Engineer: The target is a helix-turn-helix domain containing protein, possibly just one domain of it: MTKPKRPPTNAEFNAAVLDRVIAQAMPADQKGDEFTPADLVARGMTDGSARRFCTQEWKRGALSRRVGMSRLTRRRTWIYKVREGK

The starting binder is an antibody Fv: VH: QVQLQESGPGLVKPSETLSLTCTVSGGYMVLADYSWIRQPPGKGLEWIGYIRPGGGTSYNPSLKSRVTISVDTAKNQFSLNLNSVTAADTAVYYCARQPVEFLPPRGEATLMAVWGQGTPVTVSS VL: DIVMTQSPLSLPVTPGEPASMSCRSSQSLLHSNGNNYLDWYLQKPGQSPQLLIYLASNRASGVSDRFSGSGSGTNFTLKISRVEAEDVGVYYCMQNLQTPYTFGPGTKVDIK

Modelled complex:
Amino acid sequence: MTKPKRPPTNAEFNAAVLDRVIAQAMPADQKGDEFTPADLVARGMTDGSARRFCTQEWKRGALSRRVGMSRLTRRRTWIYKVREGK
Amino acid sequence: QVQLQESGPGLVKPSETLSLTCTVSGGYMVLADYSWIRQPPGKGLEWIGYIRPGGGTSYNPSLKSRVTISVDTAKNQFSLNLNSVTAADTAVYYCARQPVEFLPPRGEATLMAVWGQGTPVTVSS
Amino acid sequence: DIVMTQSPLSLPVTPGEPASMSCRSSQSLLHSNGNNYLDWYLQKPGQSPQLLIYLASNRASGVSDRFSGSGSGTNFTLKISRVEAEDVGVYYCMQNLQTPYTFGPGTKVDIK
Repeated sequence: MTKPKRPPTNAEFNAAVLDRVIAQAMPADQKGDEFTPADLVARGMTDGSARRFCTQEWKRGALSRRVGMSRLTRRRTWIYKVREGK
Repeated sequence: QVQLQESGPGLVKPSETLSLTCTVSGGYMVLADYSWIRQPPGKGLEWIGYIRPGGGTSYNPSLKSRVTISVDTAKNQFSLNLNSVTAADTAVYYCARQPVEFLPPRGEATLMAVWGQGTPVTVSS
Repeated sequence: DIVMTQSPLSLPVTPGEPASMSCRSSQSLLHSNGNNYLDWYLQKPGQSPQLLIYLASNRASGVSDRFSGSGSGTNFTLKISRVEAEDVGVYYCMQNLQTPYTFGPGTKVDIK
């Protein structure tokens, strides 16, 4: 024997709406001093060279990276930036 | 901190080729465009052209038939060749770095953020 | 080619007072993205040019807030709120909307 589900309270409904809005929020957009491998490809690099540059220089600590929205592709991706002063 | 320094002969004979090199210290060459600019004695600035590493060149039409700009990313250098020089080519030659900004306000940005010190070139017999 | 003109060509100034100079282009420098592709450069005596203002109104990093740029389309102004001795030199505007990039003839700023 199962009880009928009760309707959500106003507080529960509002929390669910807020969670949905947060889940739909876009990652921060790419800034002007930031770049992705796709940006480098658009400038004439090969895809392999652009990806290797970003990865290698990030591993060296010369680039920082964050997840964000690419301005060029409009996709969530790693976004790179040259660190100040190293 | 990116720095640029021009090098090359200060005296070139008429009809010969002027060859200059700009050495880039710091930064990444693939993240900028690079220009040559000149200034005749006591006169204003003239843009010669730029090179985009990996992407090609653009030249001032007034010089296009005589000018070549090239880049060697392994040496962190870019170069200017100007053929068939005359006394009118006597000037201080500057290299400059144009950082690429990947946002719409500067997506085609060509501001010249860093300049070399300049190197005087005299064309004379 | 976009022809750039500047006025005045010579601008004697007194330290502590404001100064203003103008730059005009033969074609609009306003891009469809809403930006004006006009830069200002200062060449101090014996030095290479240095960037002051880009996209008509943005100060470059490290440039004093005494400098401000304004204007749109074909008419642009650079202002110095209080002139200092170190501001002496030639001020060039440059359009970078289209190649060839072209400079104005310069405004020579000198102490009276």

How does it sit?

Analyst: Its contacts come from the heavy chain, with residues numbered sequentially along each chain. In CDR-H1, heavy-chain Tyr28 packs on target Phe53, Glu57 and Val82 and hydrogen-bonds to Glu57, while heavy-chain Val30 and Leu31 cover target Met45, Phe53 and Phe35. Target Arg43 forms a salt bridge with heavy-chain Asp33 and lies against heavy-chain Arg52, Val100 and Phe102. CDR-H3 also reaches target Gly32 and Arg71.

All structures and effects here are computed from predicted interfaces, not measured. Each step is compared with the reference, the best design so far.

Engineer: True or false: heavy-chain Leu31 to Val with Val100 to Ile changes predicted binding very little.

Analyst: False; it deteriorates sharply. In the reference, Leu31 packs on target Phe35 and Val100 on target Arg43. The variant has no reliable pose, so I cannot trace the loss to either mutation.

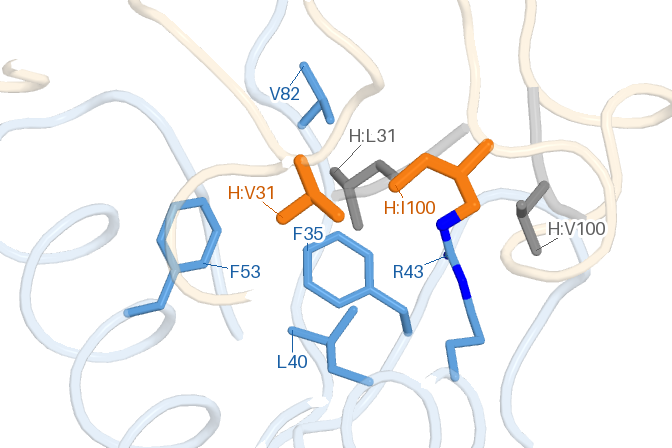
Heavy-chain Leu31 to Val and Val100 to Ile near target Phe35 and Arg43, with old side chains gray, new ones orange and target residues blue. Only one of the repeated predictions is pictured each time, with dashes for its possible hydrogen bonds; the description keeps to bonds found in a majority of the models.

Engineer: Would heavy-chain Gly55 to Asp with Glu101 to Asp bind any differently?

Analyst: Yes, more weakly in the prediction. Gly55 only grazes target Arg43, whereas Asp55 packs on target Gly44, and heavy-chain Phe102 picks up target Glu34. But the shorter Asp101 nearly loses target Gly32, which may outweigh those gains.

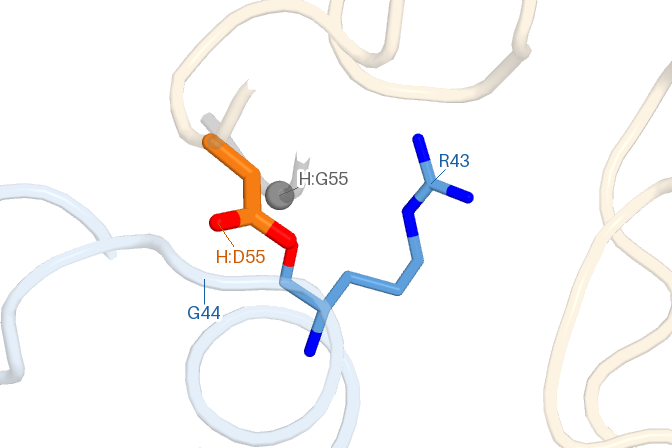
Heavy-chain Gly55 to Asp beside target Arg43 and Gly44.

Engineer: Heavy-chain Glu101 to Ile with Gly107 to Ser: keep or toss?

Analyst: Keep; predicted binding improves, making this the reference. Ile101 still packs on target Gly32, and position 107, previously without steady contact, makes a backbone hydrogen bond to target Arg71. Heavy-chain Leu103 and Pro104 give up packing, while Phe102 reaches target Arg71 and heavy-chain Arg106 packs on target Leu72 and hydrogen-bonds to its backbone. The pair seems to seat CDR-H3 better.

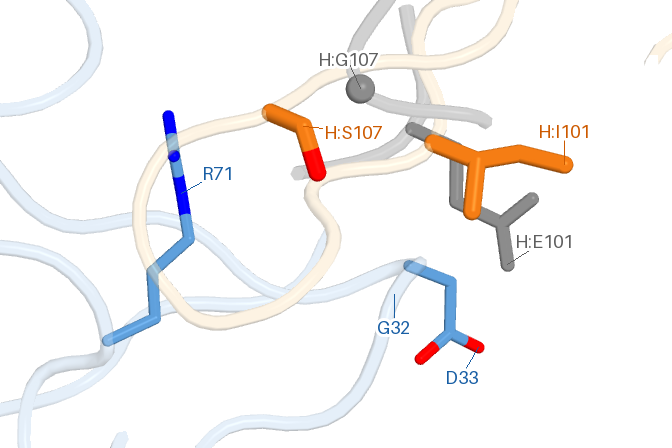
Heavy-chain Glu101 to Ile and Gly107 to Ser with target Gly32 and Arg71.

Engineer: True or false: heavy-chain Tyr28 to Ala with Arg52 to Lys would favor binding.

Analyst: False; it is predicted to disfavor binding strongly, and no dependable pose emerges. Alanine has neither Tyr28's ring to cover target Phe53 and Val82 nor its hydroxyl for target Glu57. Lys52 also changes a neighbor of target Arg43, so either could matter.

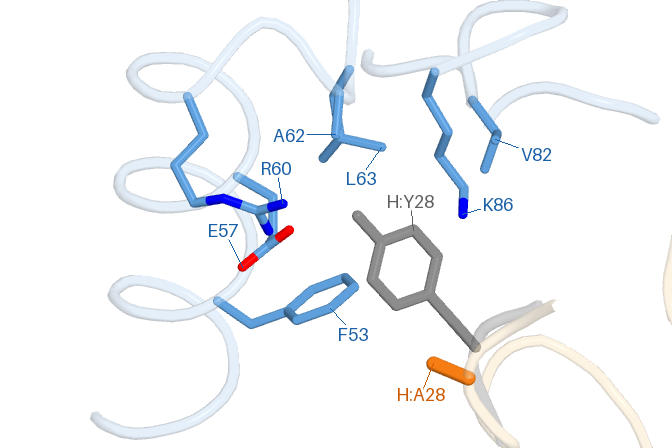
Heavy-chain Tyr28 to Ala, overlaid on the reference pose near target Phe53, Glu57 and Val82.

Engineer: True or false: heavy-chain Val30 to Trp with Ile101 to Tyr hardly changes predicted binding.

Analyst: False; it falls steeply, leaving the pose uncertain. Val30 fits against target Met45 and Phe53, and Ile101 against target Gly32. Large rings may crowd either spot.

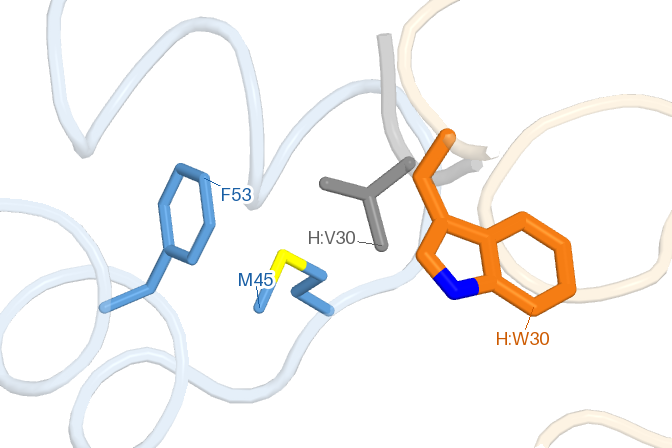
Heavy-chain Val30 to Trp, overlaid on the reference pose beside target Met45 and Phe53.

Engineer: Would heavy-chain Tyr28 to Arg with Phe102 to Leu make a difference?

Analyst: Yes, expected binding is far weaker, with no trustworthy pose. Besides Tyr28's ring, this removes one that spans target Phe35, Asp39, Arg43 and Arg71. Leucine stays hydrophobic but lacks the flat face that suits packing against arginine.

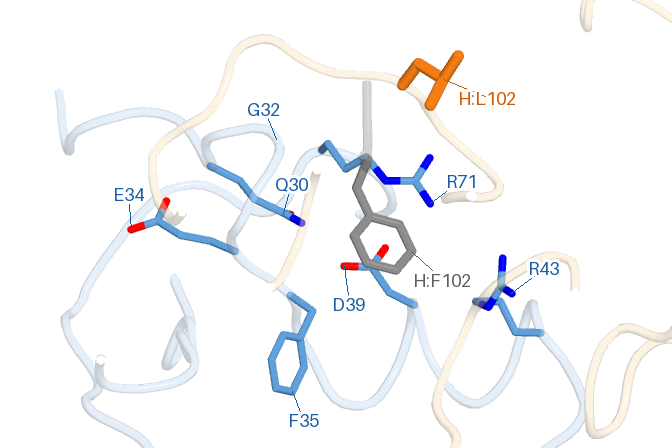
Heavy-chain Phe102 to Leu, overlaid on the reference pose among target Phe35, Asp39, Arg43 and Arg71.

Engineer: Keep or toss heavy-chain Arg52 to Tyr with Ile101 to Thr?

Analyst: Toss; predicted binding worsens greatly and the pose is unresolved. Arg52 packs on target Arg43 despite their like charges, as arginines can by stacking. Losing that may cost something, as may the smaller, polar Thr101 at target Gly32.

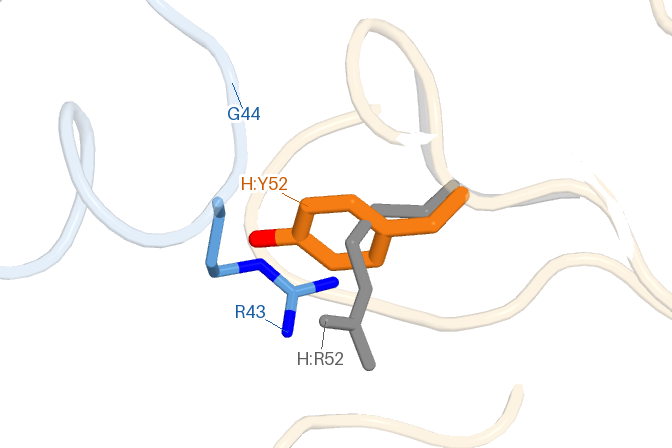
Heavy-chain Arg52 to Tyr, overlaid on the reference pose near target Arg43 and Gly44.

Engineer: True or false: heavy-chain Val30 to Ile with Ala113 to Ser would favor binding.

Analyst: True, as predicted, and both join the reference. Where Val30 packs on target Met45 and Phe53, Ile30 packs on target Leu40, Arg43 and Met45, with a backbone hydrogen bond to Arg43. Its extra carbon plausibly fills this hydrophobic patch better. Position 113 has no steady contact either way, though an indirect contribution is possible.

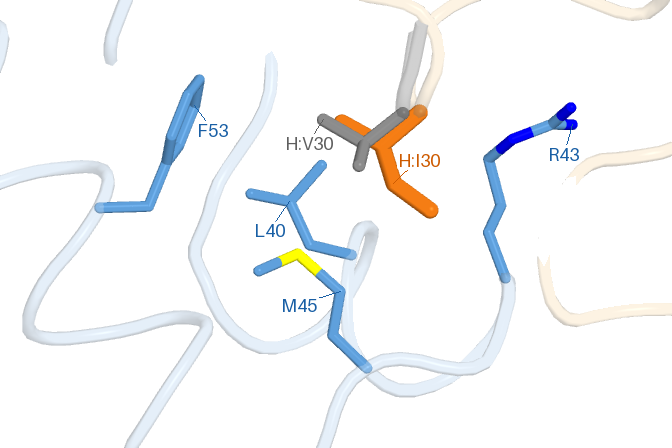
Heavy-chain Val30 to Ile among target Leu40, Arg43, Met45 and Phe53.

Engineer: True or false: heavy-chain Ile30 to Phe with Pro99 to Asp leaves predicted binding much the same.

Analyst: False; it deteriorates badly. Phe30 trades packing on target Arg43 for Phe53 and keeps the backbone hydrogen bond, while position 99 stays off the target. Those contacts do not explain such a drop; losing the proline might unsettle CDR-H3.

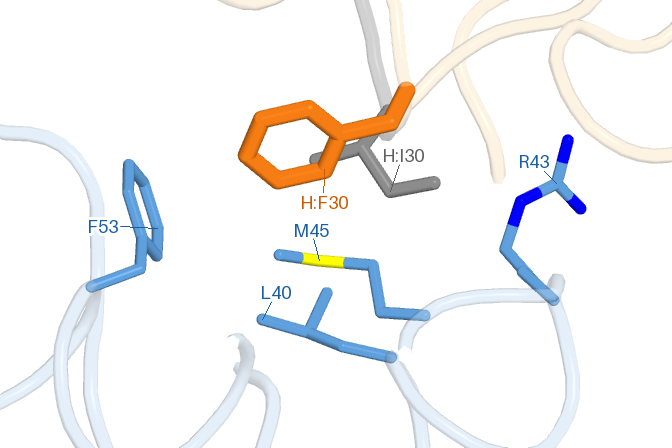
Heavy-chain Ile30 to Phe with target Leu40, Arg43, Met45 and Phe53.

Engineer: Would heavy-chain Ala32 to Gly with Pro105 to Phe alter binding?

Analyst: Yes, it is modelled as weaker. Position 32 keeps its backbone hydrogen bond to target Arg43, and Phe105 loses only the proline's faint touch on target Arg71 and Leu72. The contacts say little, though glycine could loosen CDR-H1.

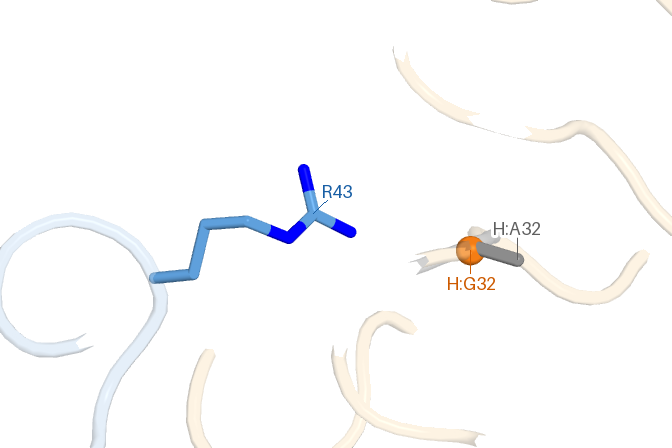
Heavy-chain Ala32 to Gly beside target Arg43.

Engineer: Heavy-chain Ile30 to Phe with Ala32 to Pro: keep or toss?

Analyst: Toss; predicted binding is far worse. Both positions lose their backbone hydrogen bonds to target Arg43, and proline has no amide hydrogen to donate. Heavy-chain Leu31 and Glu108 gain contact with that arginine, and heavy-chain Tyr28 with target Ala62, apparently without compensating. Both Phe30 variants fare poorly, although neither isolates the ring.

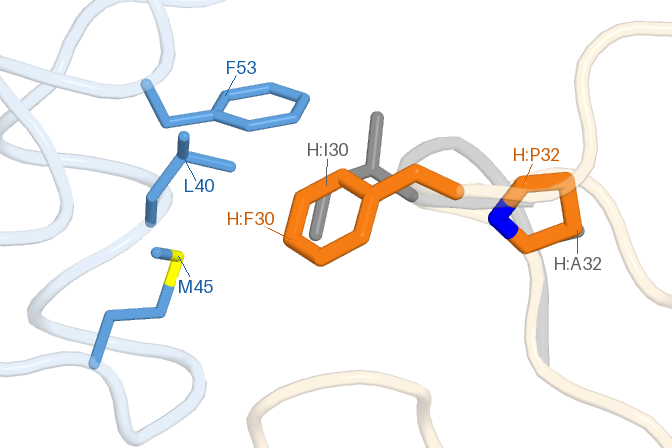
Heavy-chain Ile30 to Phe and Ala32 to Pro near target Leu40, Met45 and Phe53, with the old binder overlaid on the new pose.

Engineer: True or false: heavy-chain Ile30 to Glu with Phe102 to Ser would favor binding.

Analyst: False; the prediction heavily disfavors it and gives no convincing pose. Glutamate would bring charge to target Leu40 and Met45, and serine cannot replace Phe102's broad packing. Either could be costly.

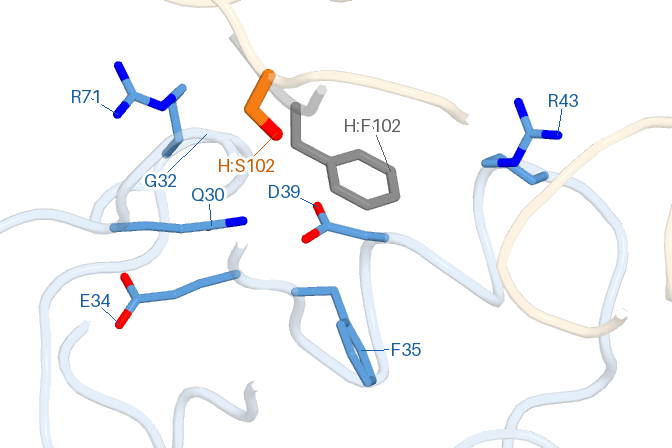
Heavy-chain Phe102 to Ser among target Phe35, Asp39, Arg43 and Arg71.

Engineer: True or false: heavy-chain Pro53 to Asn with Arg106 to Tyr has little effect on predicted binding.

Analyst: False; it declines. Position 53 just brushes target Arg43 either way, but heavy-chain Arg52 stops packing there. Tyr106 still packs on target Leu72 yet loses the hydrogen bond to its backbone, which arginine's long reach probably suits better.

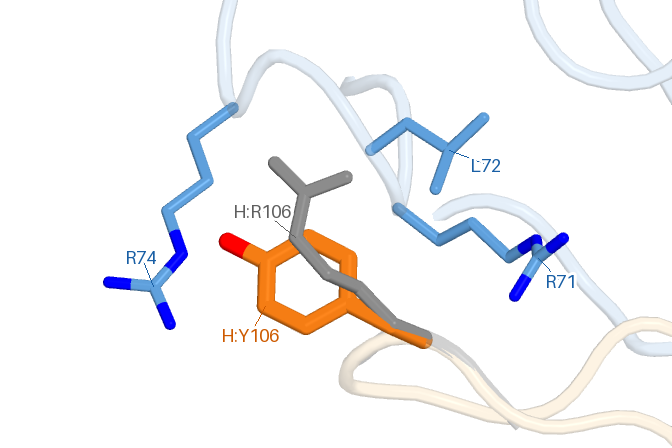
Heavy-chain Arg106 to Tyr near target Arg71, Leu72 and Arg74.

Engineer: Would heavy-chain Tyr28 to Ser with Gly55 to Phe bind differently?

Analyst: Yes, far more weakly by prediction, and without a settled pose. Serine keeps a hydroxyl but is probably too short to span target Phe53, Glu57 and Val82. Phe55 also adds bulk where glycine scarcely meets target Arg43.

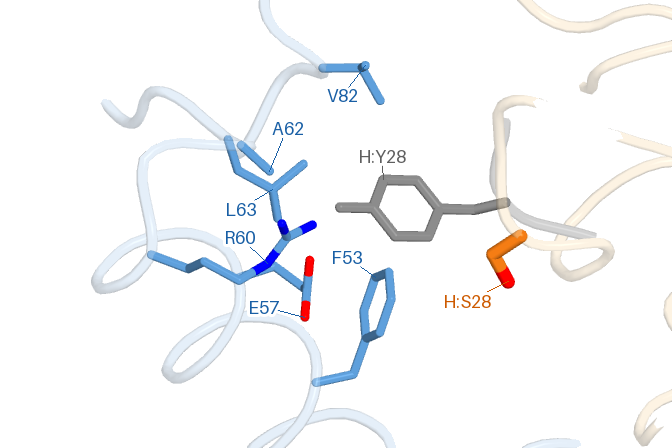
Heavy-chain Tyr28 to Ser, overlaid on the reference pose near target Phe53, Glu57 and Val82.

Engineer: Keep or toss heavy-chain Tyr28 to Met with Arg52 to Lys?

Analyst: Toss; computed binding drops sharply. Met28 still packs on target Phe53 and Val82 but loses Glu57. Lys52 keeps the like charge near target Arg43 without the packing. Heavy-chain Ile30 and Leu31 gain some packing, but Ile30 and Ala32 lose their backbone hydrogen bonds to that arginine. Hydrophobic contact alone seems insufficient.

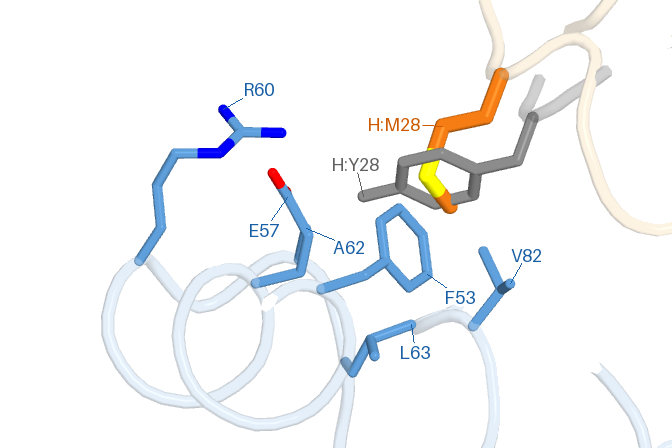
Heavy-chain Tyr28 to Met with target Phe53, Glu57 and Val82.

Engineer: True or false: heavy-chain Gly54 to Phe with Pro105 to Asp would favor binding.

Analyst: True; predicted binding improves and this becomes the reference. Gly54 only skims target Arg43 and Gly44, whereas Phe54 packs on target Gly44 and Met45, plausibly extending the hydrophobic cover. Asp105 lacks even the proline's light contact, but heavy-chain Arg106 gains a backbone hydrogen bond to target Arg71, and heavy-chain Ile30 reaches target Phe53. Either mutation may contribute.

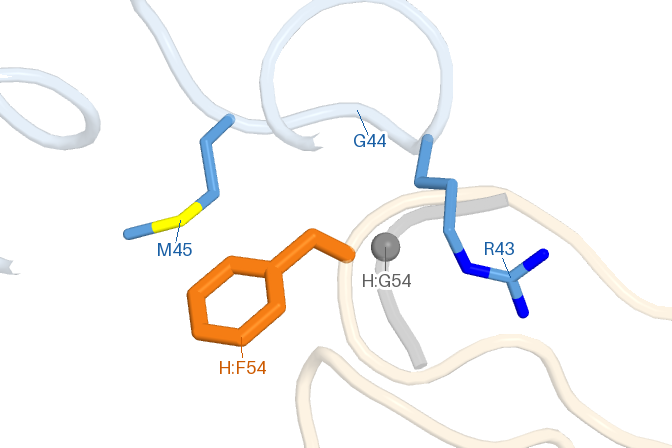
Heavy-chain Gly54 to Phe against target Arg43, Gly44 and Met45.

Engineer: True or false: heavy-chain Leu31 to Val with Val100 to Leu barely shifts predicted binding.

Analyst: False; it deteriorates greatly, with no credible pose. As in the first step, Val31 may fall short of target Phe35, or a larger residue at 100 may crowd target Arg43.

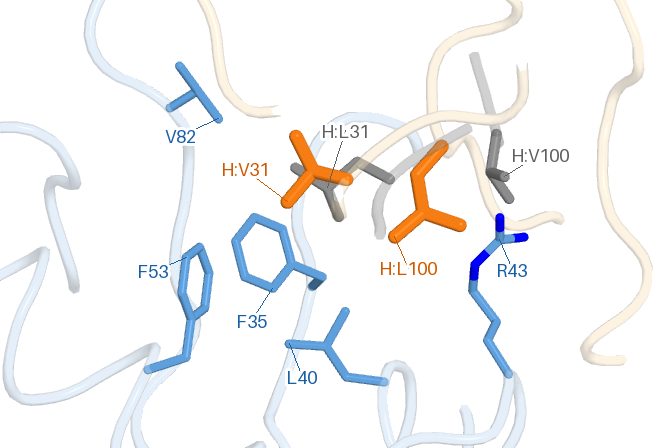
Heavy-chain Leu31 to Val and Val100 to Leu near target Phe35 and Arg43.

Engineer: Which design comes out best?

Analyst: The one carrying heavy-chain Val30 to Ile, Gly54 to Phe, Glu101 to Ile, Pro105 to Asp, Gly107 to Ser and Ala113 to Ser. It is predicted to bind far better than the start, with a confidently modelled interface: VH: QVQLQESGPGLVKPSETLSLTCTVSGGYMILADYSWIRQPPGKGLEWIGYIRPFGGTSYNPSLKSRVTISVDTAKNQFSLNLNSVTAADTAVYYCARQPVIFLPDRSEATLMSVWGQGTPVTVSS VL: DIVMTQSPLSLPVTPGEPASMSCRSSQSLLHSNGNNYLDWYLQKPGQSPQLLIYLASNRASGVSDRFSGSGSGTNFTLKISRVEAEDVGVYYCMQNLQTPYTFGPGTKVDIK

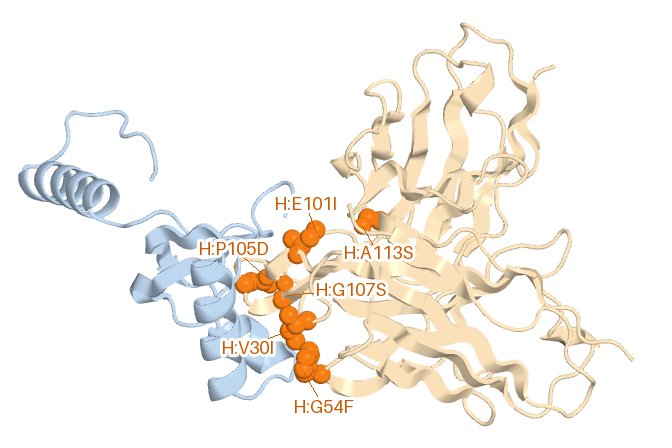
The final complex, with the target pale blue, the binder pale orange and side chains that differ from the start as orange spheres.

Engineer: What does this target want from a binder?

Analyst: The predictions favor covering its hydrophobic surface while surrounding its arginines. That means heavy-chain Tyr28, with a ring for target Phe53, Leu63 and Val82 and a hydroxyl for Glu57. It means mid-sized aliphatic side chains at heavy-chain Ile30 and Leu31 for target Leu40, Met45 and Phe35, and a ring at heavy-chain 54 over target Gly44 and Met45.

Target Arg43 is the hub, taking salt bridges from heavy-chain Asp33 and Glu108 and packing from heavy-chain Arg52, Val100 and Phe102. Heavy-chain Ile101 and Phe102 hold target Gly32, the backbones of heavy-chain Leu103, Arg106 and Ser107 hydrogen-bond to target Arg71, and Arg106 also holds target Leu72.

Mutations come in pairs, so individual blame is uncertain. Still, the predictions favor leaving heavy-chain Tyr28, Leu31, Arg52, Val100 and Phe102 intact, avoiding rings or charge at heavy-chain 30, and preserving the backbone hydrogen bond from CDR-H1 to target Arg43.